Client: My target is the citrate lyase acyl carrier protein from Cronobacter sakazakii: MKIVKEALAGTAESSDLMVKIAPAAGELEIEIYSDVIKQFGDQIRRVVKETLAAMEVYEGLVIIEDKGALDCVIRARLQSAVLRACEAQPLRWEALK

The starting design is a 63-residue minibinder: QNSDEELERFKRRALELIEKYNPDFAEEFKRFAEDSDRLSVLIFLHTVIPDLSYEEILKEILQ

How does it sit on the target?

Consultant: Mainly through helices 2 and 3. Binder F25, F44, T47 and V48 gather around target C72, while binder F32 and I43 cover the target helix from V73 to Q79. Binder L42, Y54 and L58 lie against target W93, and binder D37 forms a salt bridge with target R84. All the structures and outcomes here are computational predictions, and none has been measured.

Client: What does the first step do, with S36E+F44V in the binder?

Consultant: It is predicted to impair binding, so the starting design remains the running best. Loop residue S36 hydrogen-bonds to target R77, and F44 in helix 3 touches target C72. The mutant cannot be placed reliably, so its contacts are unknown. Losing either interaction could be responsible.

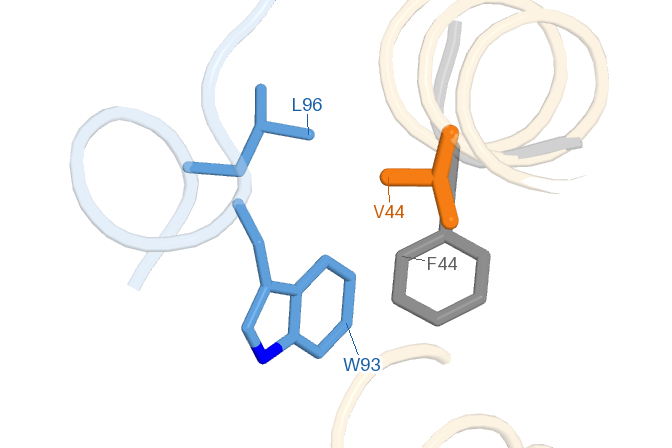
F44V near target W93 and L96, with the old binder overlaid on the new pose, the old side chain gray, the new one orange and target residues blue. The close-ups each come from a single predicted structure, whose polar contacts are dashed; the text goes by what most predictions agree on, which may be fewer bonds.

Client: What about S40E+Y54M, in helices 3 and 4?

Consultant: This pair is predicted to stabilize the complex greatly and becomes the running best. Binder S40 hydrogen-bonds to target S80, whereas E40 rests against that serine and forms salt bridges with target R77 and R84. Binder M54 keeps the tyrosine's contact with target W93 but loses L96. A carboxylate between two arginines is an appealing explanation, though the mutations are not tested separately.

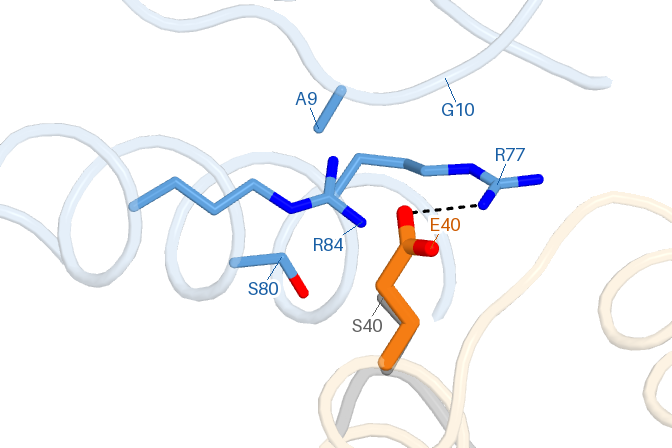
S40E with target A9, G10, R77, S80 and R84.

Client: And D35Y, in the loop before helix 3?

Consultant: Predicted binding is essentially unchanged, so D35 stays. Both residues touch target T11 and make a backbone hydrogen bond to target R77. Tyrosine removes a negative charge near target E13, which suggests that this repulsion costs little.

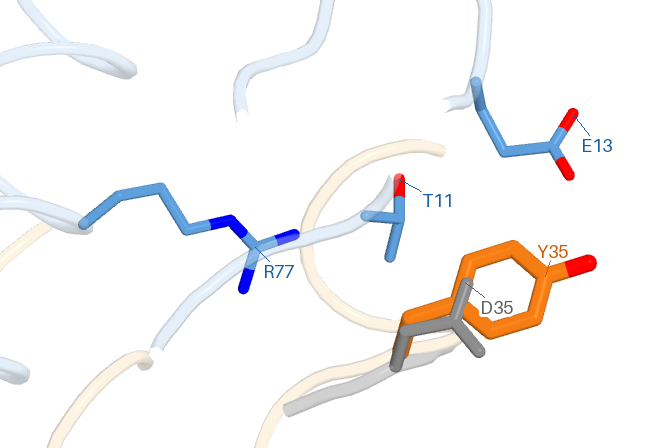
D35Y with target T11, E13 and R77.

Client: How does F32Y+P50Y fare?

Consultant: It is predicted to leave the complex about as stable, and neither mutation is kept. In helix 2, Y32 covers target V73, A76 and R77 as phenylalanine does, adding a backbone hydrogen bond to R77. Binder loop position 50 goes from grazing target K97 to a backbone hydrogen bond with it. Helix 3 meanwhile loses contacts with target R75 and S80, perhaps offsetting the gains.

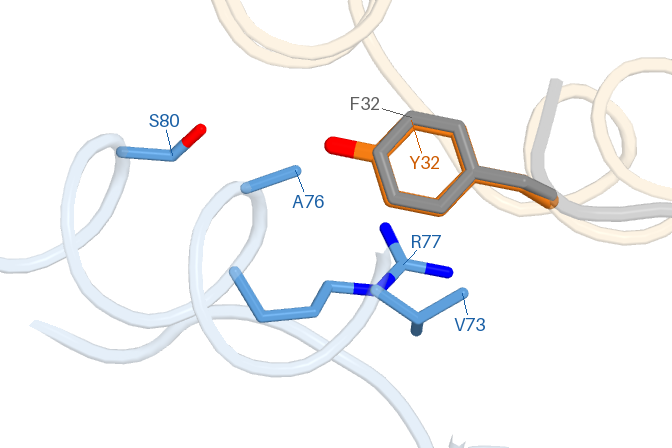
F32Y with target V73, A76, R77 and S80.

Client: What happens with E40H+T47V, both in helix 3?

Consultant: The step is predicted to destabilize the complex severely and is discarded. In the running best, E40 pairs with target R77 and R84, and T47 touches target C72 and R75. No dependable placement emerges for the mutant. Histidine lacks the negative charge those salt bridges need, making it a plausible cause, but this step cannot separate the two mutations.

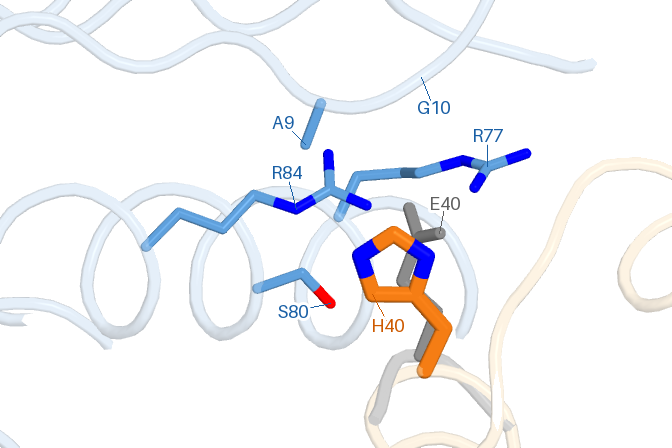
E40H with target A9, G10, R77, S80 and R84.

Client: And F32L+L39Y, in helices 2 and 3?

Consultant: Together they are predicted to impair binding sharply, so the running best stands. Binder F32 spans target V73, A76 and R77, and binder L39 meets target L83. Where their replacements would sit is uncertain. Leucine may cover less surface than the ring, or tyrosine may crowd its site.

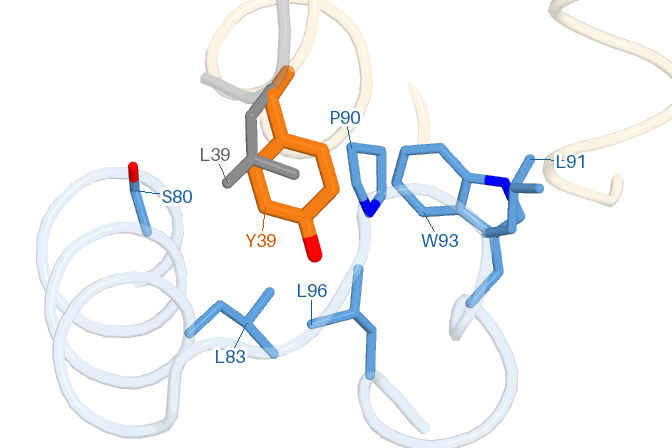
L39Y with target S80, L83, P90, L91, W93 and L96.

Client: What does I43V do, in the middle of helix 3?

Consultant: It is predicted to improve binding greatly, and joins S40E+Y54M in the running best. Valine keeps isoleucine's contacts with target A76 and Q79 but gives up S80, while binder M54 shifts from target W93 to L91. The contacts alone do not explain so large a gain. Possibly a side chain one carbon smaller lets the helices settle together more comfortably.

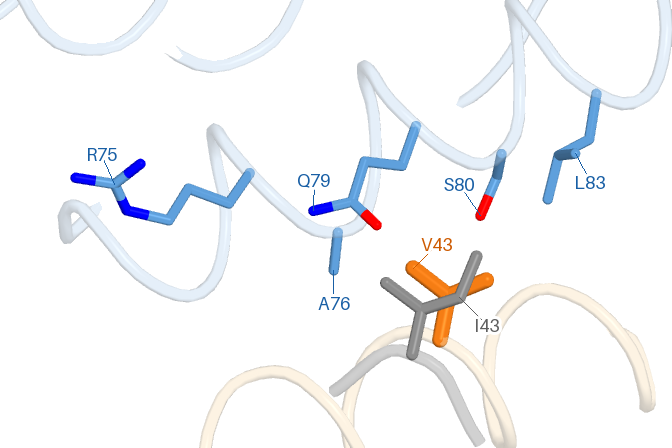
I43V with target R75, A76, Q79, S80 and L83.

Client: How about R38I+L62D, in helices 3 and 4?

Consultant: Predicted stability hardly moves, and the pair is left behind. Binder R38 only brushes target K97, and I38 has no lasting partner on the target. Neither does leucine or aspartate at binder position 62. Both sites appear peripheral, which may be why they tolerate such different chemistry.

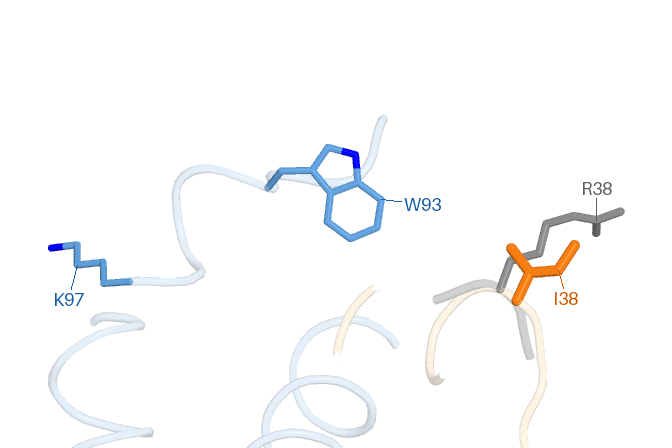
R38I with target W93 and K97.

Client: What comes of E5R+T47V?

Consultant: This step is predicted to stabilize the complex, and both mutations enter the running best. Position 5, in helix 1, makes no consistent target contact before or after. Binder V47 retains target C72 and R75 and adds A76. Replacing threonine's hydroxyl with a methyl plausibly suits that nonpolar patch, although an indirect contribution from R5 is possible. The result also points toward E40H as the trouble in E40H+T47V.

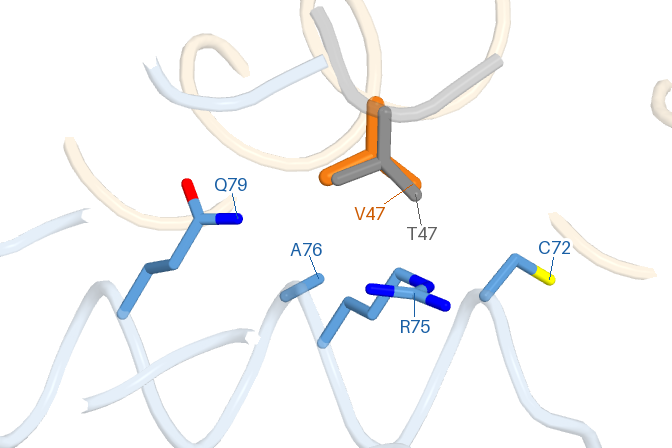
T47V with target C72, R75, A76 and Q79.

Client: And V43W+V48A, both in helix 3?

Consultant: They are predicted to destabilize the complex heavily, so both valines stay. In the current model, binder V43 fits against target A76, Q79 and W93, and binder V48 against target C72. The mutant has no trustworthy docked arrangement. Tryptophan may be too bulky where even isoleucine does worse than valine, and alanine may leave target C72 less covered.

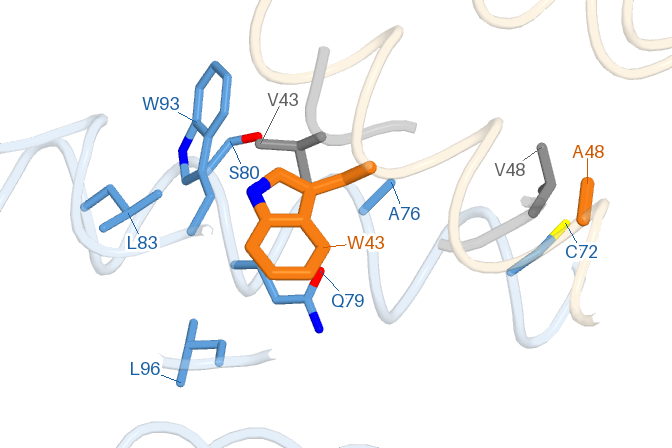
V43W+V48A with target C72, A76, Q79, S80, L83, W93 and L96.

Client: What about D35R+M54L?

Consultant: The prediction is for much the same binding, and the running best is retained. In the binder loop, R35 keeps target T11 and touches E13 without aspartate's like charge. In helix 4, M54 is by now back against target W93; leucine keeps that contact, adding target P90 and a backbone hydrogen bond to E94. Again, removing the apparent repulsion brings no evident benefit.

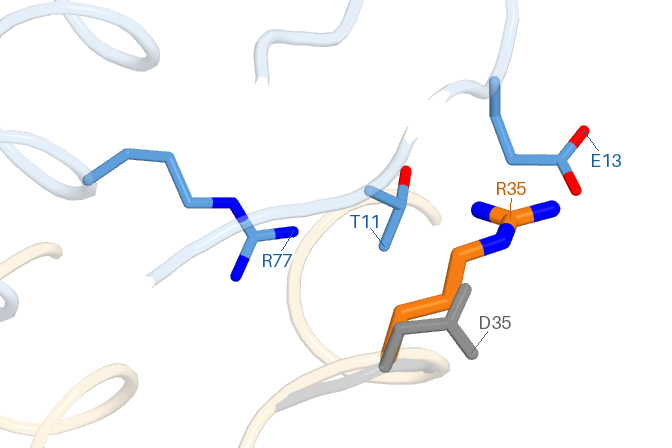
D35R with target T11, E13 and R77.

Client: How does L45I fare, in helix 3?

Consultant: It is predicted neither to stabilize nor to destabilize the complex appreciably, and is not adopted. Neither side chain engages the target steadily. Contacts appear elsewhere, including binder L39 with target R84 and W93, but they seem to add little.

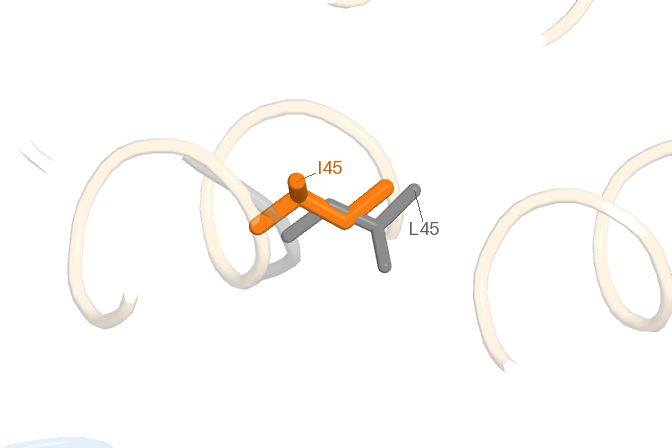
L45I, with no target residue near enough to draw.

Client: And its neighbor, H46V?

Consultant: That mutation is predicted to impair binding severely, so H46 stays. The histidine lies against target W93 in the running best, while the valine mutant cannot be positioned with confidence. Here a single mutation accounts for the loss, perhaps because a short, branched side chain cannot replace a ring against tryptophan.

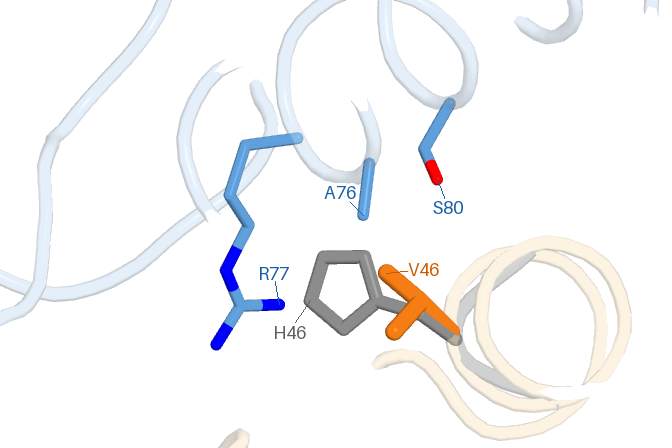
H46V near target A76, R77 and S80, with the old binder overlaid on the new pose.

Client: What does F32Q+V48L do, in helices 2 and 3?

Consultant: The pair is predicted to destabilize the complex greatly and is dropped. Binder Q32 still touches target V73 and hydrogen-bonds to target R77 and the S15 backbone, but loses the ring's packing on A76 and R77. Binder L48 keeps valine's contact with target C72, while binder F44 loses its own. The polar bonds probably fail to repay the lost packing, though leucine's bulk may also matter.

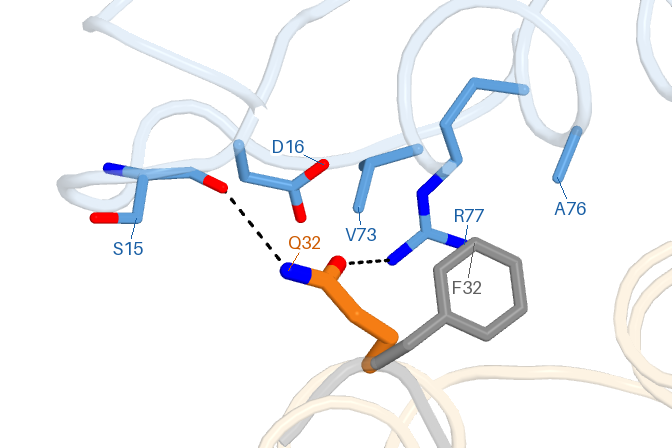
F32Q with target S15, D16, V73, A76 and R77.

Client: Which design is best overall?

Consultant: The one carrying E5R+S40E+I43V+T47V+Y54M, which is predicted to improve binding greatly over the start and has a confidently modelled interface: QNSDRELERFKRRALELIEKYNPDFAEEFKRFAEDSDRLEVLVFLHVVIPDLSMEEILKEILQ

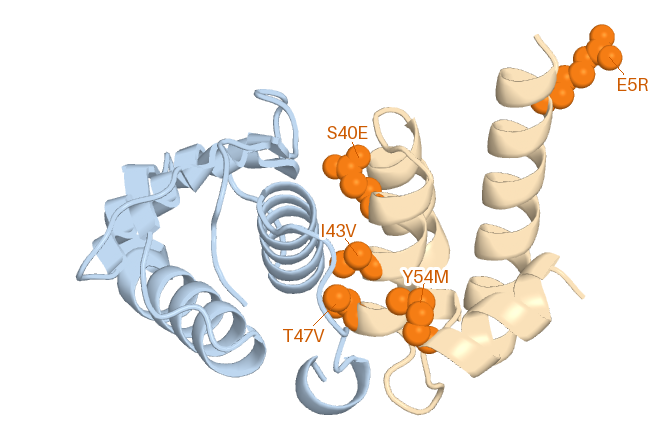
The whole final complex, with the target pale blue, the binder pale orange and side chains that differ from the start as orange spheres.

Client: So what does this target want from a binder?

Consultant: The predictions favor close nonpolar packing along the target helix from C72 to L83. On the binder, that means compact valines at 43, 47 and 48, an aromatic ring at 32, and the retained F25, L39 and F44. They also favor acidic binder residues facing the target's arginines, with E40 reaching R77 and R84 and D37 reaching R84. Against target W93, they favor keeping binder H46, with a nonpolar residue such as methionine at 54.

The evidence is cleanest for V43 and H46, since the other preferences rest on paired mutations or contacts alone. The predictions argue against valine at 46 and, less directly, against great bulk at 39 or 43, smaller residues at 44 or 48, and losing the charge at 40 or the ring at 32. Changes at binder positions 35, 38, 45, 50 and 62 bring no clear predicted gain.